# Fitting an antibody to a DUF6455 domain

A site that mixes opposite charges with small residues and exposed backbone poses an awkward chemical problem. Each charge needs a suitable partner to offset the water it gives up, while alanine and glycine offer a binder little to grip. The helices and loops of this site, on the DUF6455 domain-containing protein from Stappia albiluteola, presented that mixture to an antibody Fv.

Target sequence: MDRMSEKASLMGRMITTVGAIDHIPTSQSGDGQLRRAATRCMGCGKPGECAEWLEEHQAGADHAPGFCPNGALFDEWKTAG

Starting antibody: VH: QVQLLESGAELARPGASVKLSCKASGYIFTLYYMQWVRQRPGQGLEWIGAIDTYSGRTRYSQKFKGKATLTADTSSSTASMQLSSLASEDSAVYYCARLQYRHDYWGQGTSVTVSS VL: DIQMTQSPSSLSASLGGKVTITCKANQDISNKLAWYQHKPGKGPRLLIYYASRLQSGISSRFSGSGSGRDYSFSISNLEPEDAATYYCLQLLKLPYTFGGGTKLEIK

In silico complex, binder last:
Amino acid sequence: MDRMSEKASLMGRMITTVGAIDHIPTSQSGDGQLRRAATRCMGCGKPGECAEWLEEHQAGADHAPGFCPNGALFDEWKTAG
Amino acid sequence: QVQLLESGAELARPGASVKLSCKASGYIFTLYYMQWVRQRPGQGLEWIGAIDTYSGRTRYSQKFKGKATLTADTSSSTASMQLSSLASEDSAVYYCARLQYRHDYWGQGTSVTVSS
Amino acid sequence: DIQMTQSPSSLSASLGGKVTITCKANQDISNKLAWYQHKPGKGPRLLIYYASRLQSGISSRFSGSGSGRDYSFSISNLEPEDAATYYCLQLLKLPYTFGGGTKLEIK
Repeated sequence: MDRMSEKASLMGRMITTVGAIDHIPTSQSGDGQLRRAATRCMGCGKPGECAEWLEEHQAGADHAPGFCPNGALFDEWKTAG
Repeated sequence: QVQLLESGAELARPGASVKLSCKASGYIFTLYYMQWVRQRPGQGLEWIGAIDTYSGRTRYSQKFKGKATLTADTSSSTASMQLSSLASEDSAVYYCARLQYRHDYWGQGTSVTVSS
Repeated sequence: DIQMTQSPSSLSASLGGKVTITCKANQDISNKLAWYQHKPGKGPRLLIYYASRLQSGISSRFSGSGSGRDYSFSISNLEPEDAATYYCLQLLKLPYTFGGGTKLEIK
């Protein structure tokens, strides 16, 4: 599996795990935020730590781990929407 | 709507193996772990293990290592559990579940009966 | 592994009454605890998650509280449909572990 597919999958699983999946904005602004979030994941050097964290939080979490570059964005989605 | 549909009841002899399936629908299969839980007659619920449906990586309760083998088929959105070397103590109802805080869904259960 | 001690193992109560069930963990589980109702022939049903949060579609007669190692679950204004077995489940660490269950009978 290539690294682009891996990181896209990790991002999707992180969004679901932190309970943000139903809060992604549907506006043009939301599309831009999602593209920027994907860019942050593509530049993230910690896919192994991300996968480990997801395994340990299979039942969900209120917040992404501190190393996640999108943690603040996911929190904003959950409070705005 | 999310559904987890489990395979039908199994009757097996001691020493045999059975494979239970759990077909998921209504959500993106690879975004969630699939959990397996059992209940023996007159007993409480026991967590068996979980599978990362994207990577196939598994974790098991120590009691079920060597007994249960979890797999996932992303093309059919189906998680499976094989139970090997069946004995009477393996007779139980087996559930698949997607456990994620309030996003909690369970199959209807599959009865496995091992008769000597 | 985290051990969950649930009590009582069974109880009987009258319609309109209130019952309380407890779970104690052998270590701090940081409110990562759920309460389930289980009836024969059906999958378990989630009632309470994160120790105290009521699941969508579940009656407010059900409640949960506690922190650290000690957690409680209550049903008020008991109805006949509340006859079931109730379980806590810790979701802090793999392997996830259930309490032993409490069978509730309604007189």

Every structure here was predicted, and every change in binding was computed from those structures, not measured. H: and L: mark the antibody's heavy and light chains, each numbered sequentially, and residues without a prefix belong to the target. Each step began from the best design so far.

Step 1. H:Gln100Leu gave a predicted gain and was carried forward. In CDR-H3, the glutamine had hydrogen-bonded to the Thr16 backbone and rested against Ala59. Leucine gave up that bond and packed against both residues. Their methyl groups probably suited a nonpolar neighbour better than an amide.

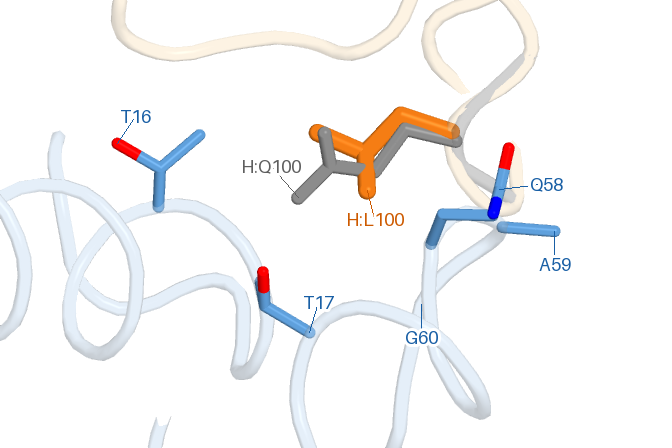
H:Gln100Leu near Thr16 and Ala59, with the old side chain in gray, the new one in orange and target residues in blue. In every panel, a dashed line is a polar contact in that particular model; some don't hold up in repeat predictions, and the text doesn't count them.

Step 2. H:Tyr32His + H:Tyr54Pro + H:Arg57Leu left predicted binding about the same and was not kept. The histidine in CDR-H1 only grazed Thr16, where tyrosine had packed. In CDR-H2, proline traded contact with Ser9 for Arg13, and leucine gave up a salt bridge to Glu55. That bridge may have been dispensable, although the edits could have offset one another.

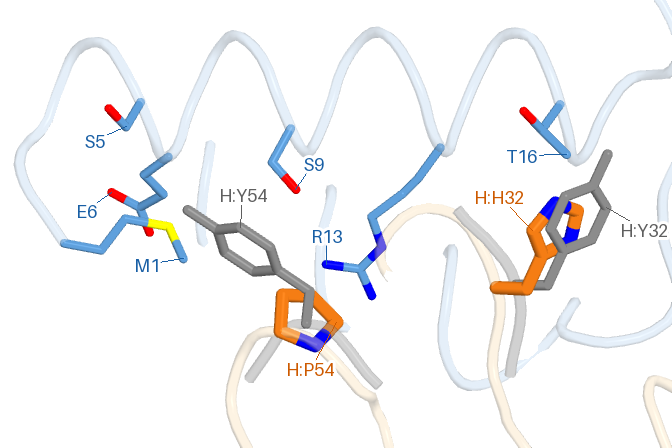
H:Tyr54Pro + H:Tyr32His, shown with Ser9, Arg13 and Thr16.

Step 3. H:Tyr33His + H:Leu100Gln + L:Lys32Glu caused a large predicted loss. In CDR-H1, H:Tyr33 had covered Leu54, Glu55 and Gln58 and hydrogen-bonded to the Glu55 backbone, whereas histidine reached only Gln58. The restored glutamine merely brushed Thr16 and Ala59, and the CDR-L1 edit removed already faint contacts. Undoing step 1 probably contributed, but the shares could not be separated.

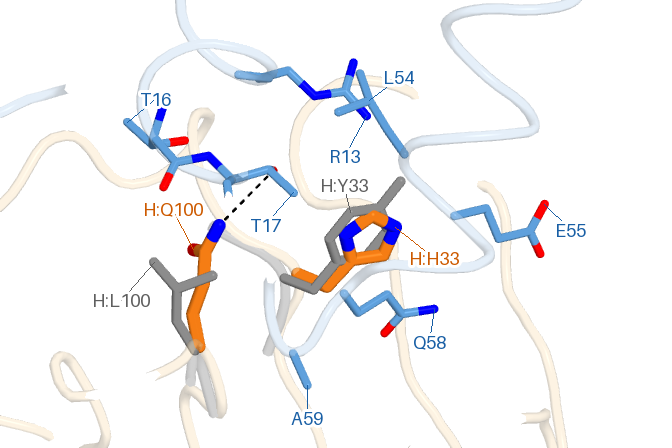
H:Tyr33His + H:Leu100Gln among Thr16, Leu54, Glu55, Gln58 and Ala59.

Step 4. L:Tyr96Trp made no appreciable difference to predicted binding and was set aside. This CDR-L3 tyrosine had lain against Gln58 and Ala59 and hydrogen-bonded to the Ala59 backbone. Tryptophan kept the packing without the bond, suggesting that the ring mattered more than the hydroxyl.

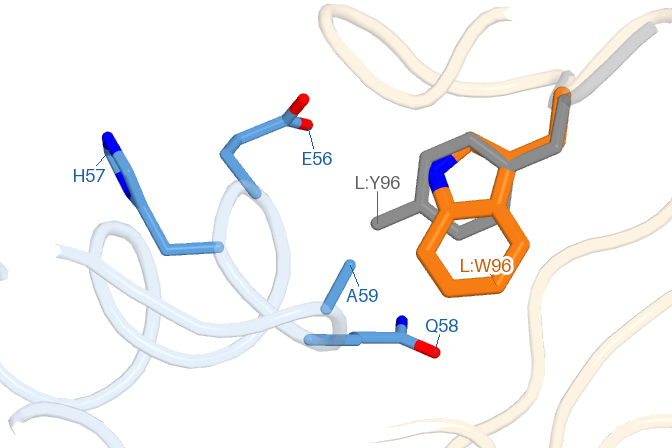
L:Tyr96Trp beside Gln58 and Ala59.

Step 5. L:Tyr96Leu produced a large predicted loss. Leucine made no lasting contact with the target, and the salt bridge from L:Arg53 to Asp62 also disappeared. Read alongside step 4, this suggested that being hydrophobic was not enough, and that the position needed the reach and flat face of an aromatic ring.

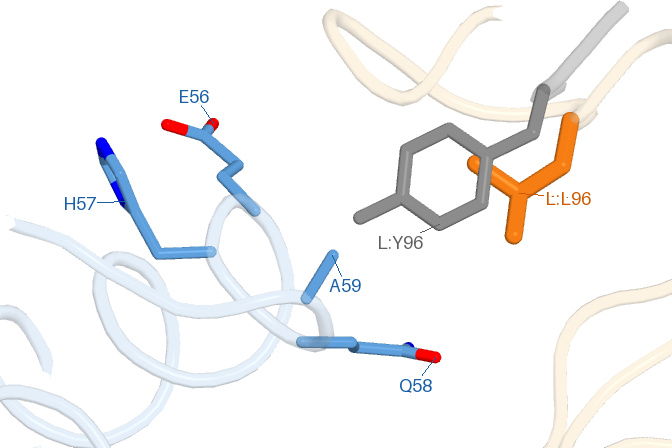
L:Tyr96Leu beside Gln58 and Ala59.

Step 6. With H:Asp52Asn + H:Leu100Phe + L:Lys32Arg, the predicted loss was large. Phenylalanine added contacts with Thr17 and Gly60, and arginine bonded to the Gly60 backbone. However, the neutral asparagine in CDR-H2 lost aspartate's salt bridge to Arg13, and L:Tyr96 stopped packing against Ala59. The missing charge was a plausible cause, though crowding by the larger side chains could not be excluded.

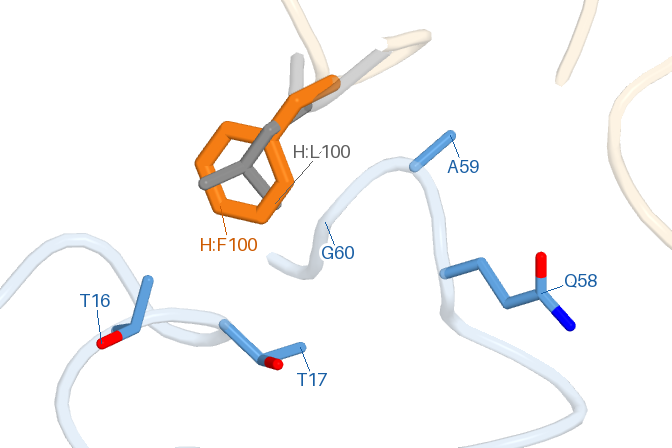
H:Leu100Phe with Thr16, Thr17, Ala59 and Gly60.

Step 7. H:Tyr32Glu was roughly neutral in the prediction and was not adopted. Glutamate still leaned on Thr16, so that contact apparently needed no ring. Elsewhere, H:His103 gained a hydrogen bond to Asp22, while L:Tyr96 lost its bond to Ala59, L:Leu94 left Gln58 and H:Arg59 lost its bridge to Glu56.

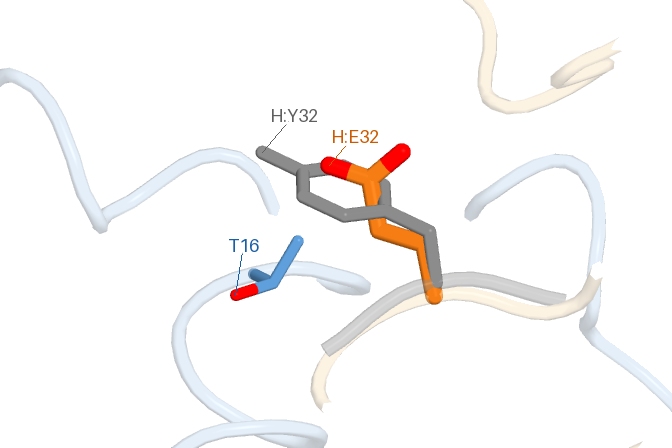
H:Tyr32Glu next to Thr16.

Step 8. After H:His103Asn, predicted binding was essentially unchanged, and the histidine stayed. Neither side chain held a steady contact with the target from this CDR-H3 position, which probably explained the indifference.

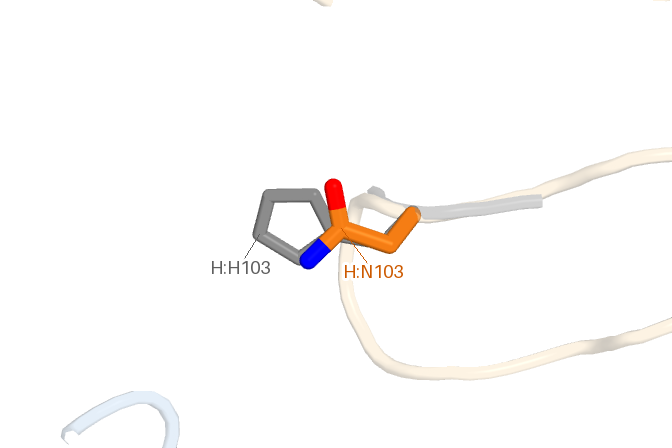
H:His103Asn, with no target residue close enough to draw.

Step 9. H:Tyr33Thr + H:Asp52Tyr + L:Tyr96Lys led to a large predicted loss. The complex could not be modelled reliably, so the new contacts were unknown. The edits removed two rings that had packed around Gln58 as well as the charged partner of Arg13, perhaps leaving too little to orient the antibody.

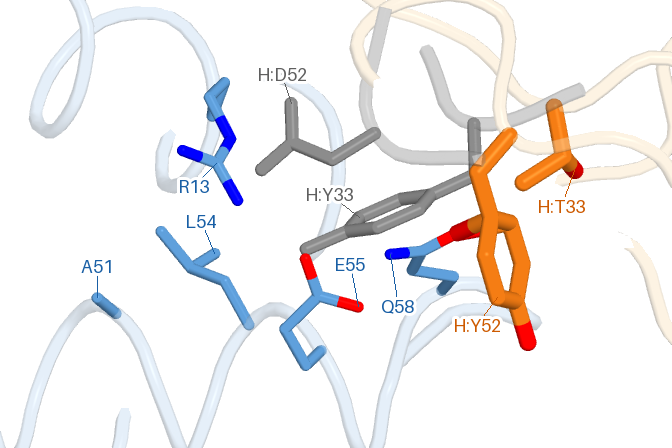
H:Tyr33Thr + H:Asp52Tyr with Arg13, Leu54, Glu55 and Gln58.

Step 10. H:Asp52Val brought a predicted loss. Valine touched Glu55 but could not replace the salt bridge to Arg13. H:Tyr33 also shifted its backbone bond from Glu55 to Leu54 and stopped packing against either. The aspartate therefore seemed useful both for pairing with a positive charge and for keeping that ring in place.

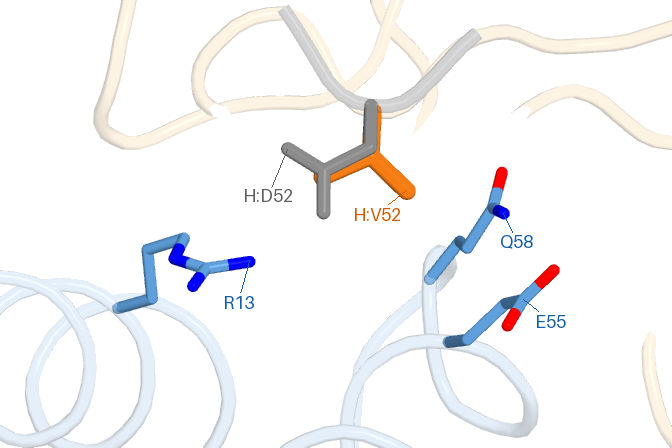
H:Asp52Val near Arg13, Glu55 and Gln58.

Step 11. H:Tyr32Trp resulted in a predicted loss. Tryptophan kept the Thr16 contact, but L:Leu94 left Gln58, and L:Tyr96 lost both its bond and its packing with Ala59. Step 7 had tolerated the first two of these changes, so the bulkier ring may have cost more by displacing that packing too.

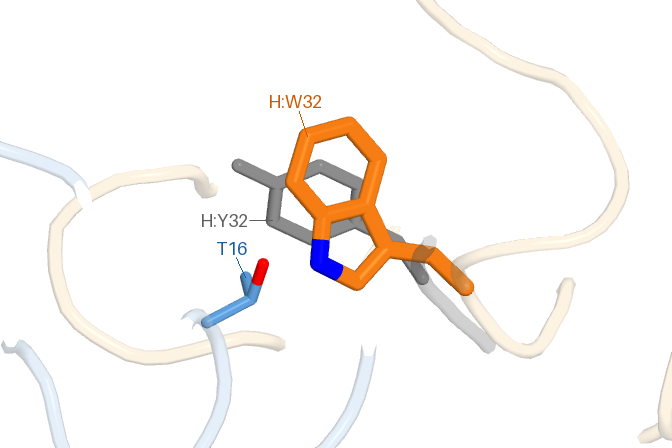
H:Tyr32Trp next to Thr16.

Step 12. For H:Leu100Val, the outcome was a predicted loss. One carbon shorter, valine only skimmed Thr16 and Ala59, where leucine had packed against both. Nonpolar character apparently helped here only with enough length to span the gap.

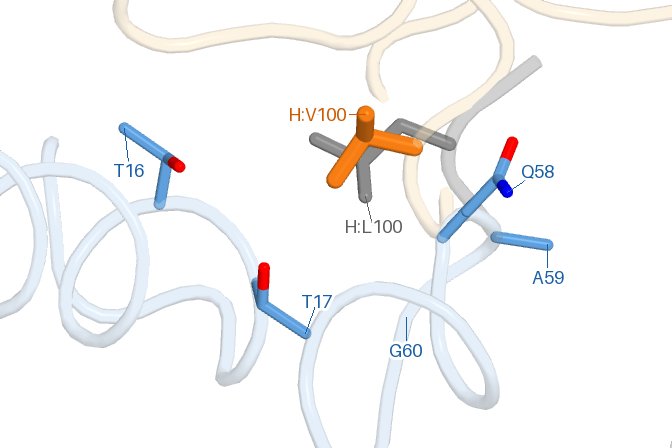
H:Leu100Val with Thr16, Thr17, Gln58 and Ala59.

Step 13. L:Leu94Phe came out as a large predicted loss. This CDR-L3 leucine had contacted Glu55 and Gln58, and phenylalanine kept only Glu55. Other steps had shed the Gln58 contact harmlessly, so the likelier cause was the ring disturbing its neighbours. H:Tyr33 lost its Leu54 packing and Glu55 backbone bond, and H:Arg59 no longer lay against Glu55. New heavy-chain contacts with Glu6, Ser9 and Arg13 did not compensate.

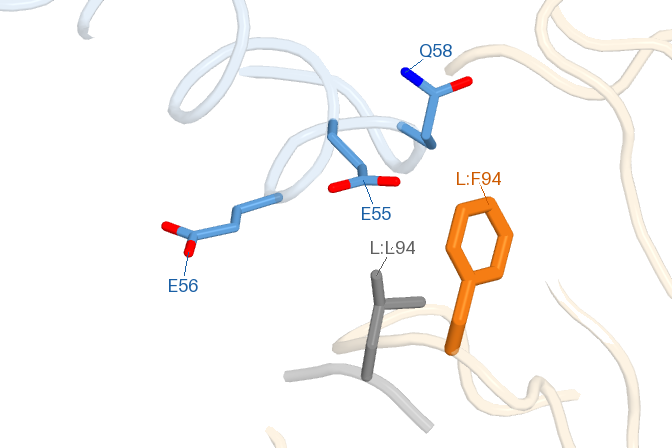
L:Leu94Phe beside Glu55, Glu56 and Gln58.

Step 14. H:Arg59Tyr gave a predicted loss. The CDR-H2 arginine had formed salt bridges with Glu55 and Glu56, whereas tyrosine simply rested on Glu55. H:Tyr33 also lost its hold on that residue. This acidic patch seemed to favor a positive partner, chiefly for Glu55, since the Glu56 bridge had vanished in steps 2 and 7 without a net cost.

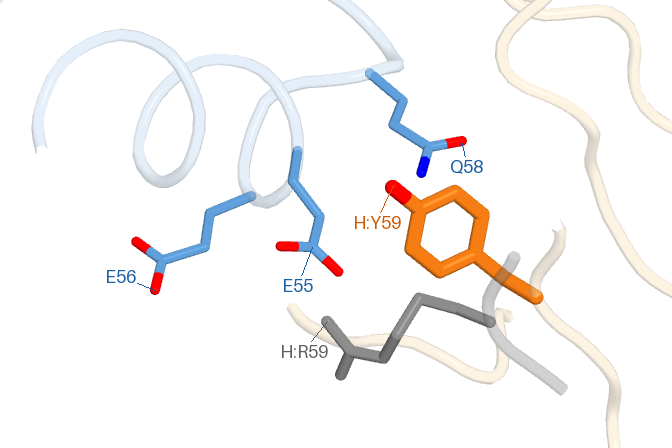
H:Arg59Tyr beside Glu55, Glu56 and Gln58.

Step 15. H:Leu31Ile + H:Tyr33Phe + H:Arg59Ser ended in a large predicted loss. Isoleucine in CDR-H1 left Gly12 but bonded to Arg13 through its own backbone. Phenylalanine preserved the tyrosine's packing without the Glu55 backbone bond, serine made no stable contact, and CDR-L3 lost contacts with Gln58 and Ala59. Removing two polar links to Glu55 probably mattered, though no edit was isolated.

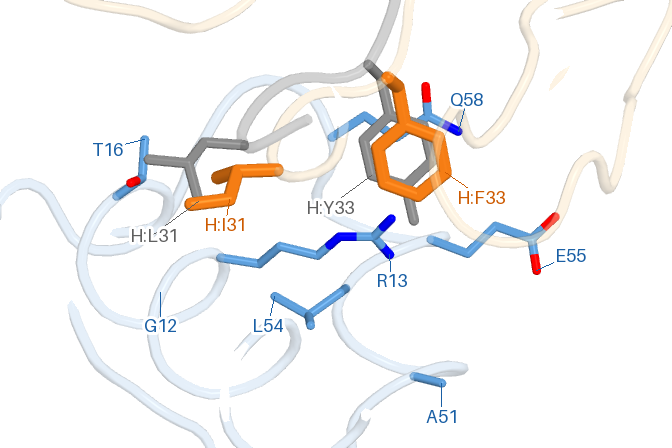
H:Tyr33Phe + H:Leu31Ile among Gly12, Arg13, Leu54, Glu55 and Gln58.

Step 16. L:Leu91Val + L:Leu92Gly + L:Tyr96Trp yielded a predicted gain and became the best design so far. Within CDR-L3, valine kept the Ala59 contact, glycine removed a side chain that had hardly reached Glu56, and tryptophan covered Gln58 and Ala59 without the backbone bond. H:Tyr101 gained packing against Ala59. Tryptophan alone had been neutral, so one or both of the smaller residues may have helped the loop settle, but the contacts did not clearly explain the gain.

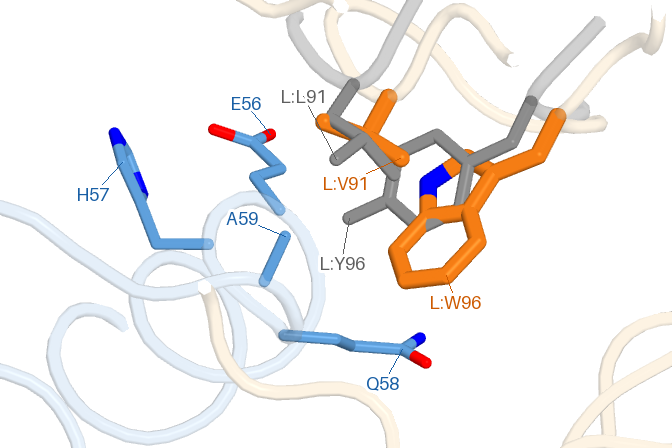
L:Tyr96Trp + L:Leu91Val near Gln58 and Ala59.

The best design overall carried H:Gln100Leu + L:Leu91Val + L:Leu92Gly + L:Tyr96Trp. It showed a large predicted gain over the starting antibody, and its interface was modelled with confidence.

Final antibody: VH: QVQLLESGAELARPGASVKLSCKASGYIFTLYYMQWVRQRPGQGLEWIGAIDTYSGRTRYSQKFKGKATLTADTSSSTASMQLSSLASEDSAVYYCARLLYRHDYWGQGTSVTVSS VL: DIQMTQSPSSLSASLGGKVTITCKANQDISNKLAWYQHKPGKGPRLLIYYASRLQSGISSRFSGSGSGRDYSFSISNLEPEDAATYYCLQVGKLPWTFGGGTKLEIK

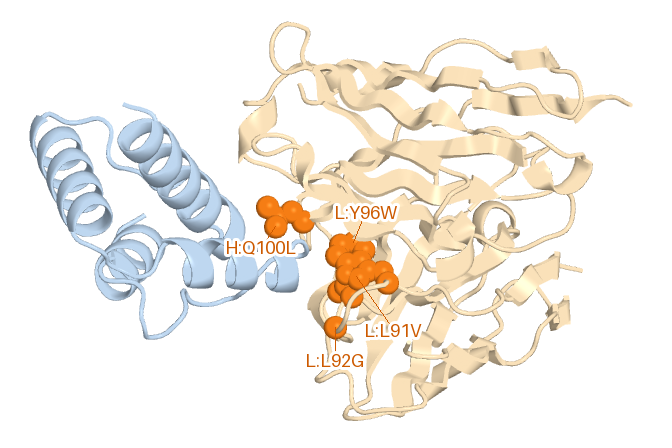
The whole final complex, with the target in pale blue, the antibody in pale orange and the side chains that differ from the start as orange spheres.

Against this target, the predictions favored close packing around Gln58 and Ala59, supported by matched charges. The packing came from leucine at H:100 spanning Thr16 and Ala59, tyrosine or tryptophan at L:96, and H:Tyr33 across Leu54, Glu55 and Gln58, although that tyrosine was never edited alone. The best-supported charges were an acid at H:52 facing Arg13 and a base at H:59 facing Glu55. The final interface also kept H:Gln35 on Gln58, H:Tyr101 on the Ala59 and Gly60 backbone, and L:Arg53 on Asp62, none of which was varied.

The predictions disfavored removing the charge at H:52 or H:59, shortening H:100 or L:96, and adding bulk at L:94 or H:32. They favored smaller residues at L:91 and L:92 when combined with L:Trp96. Throughout, extra contacts were a poorer guide to predicted binding than whether each side chain had the size and charge to suit its place.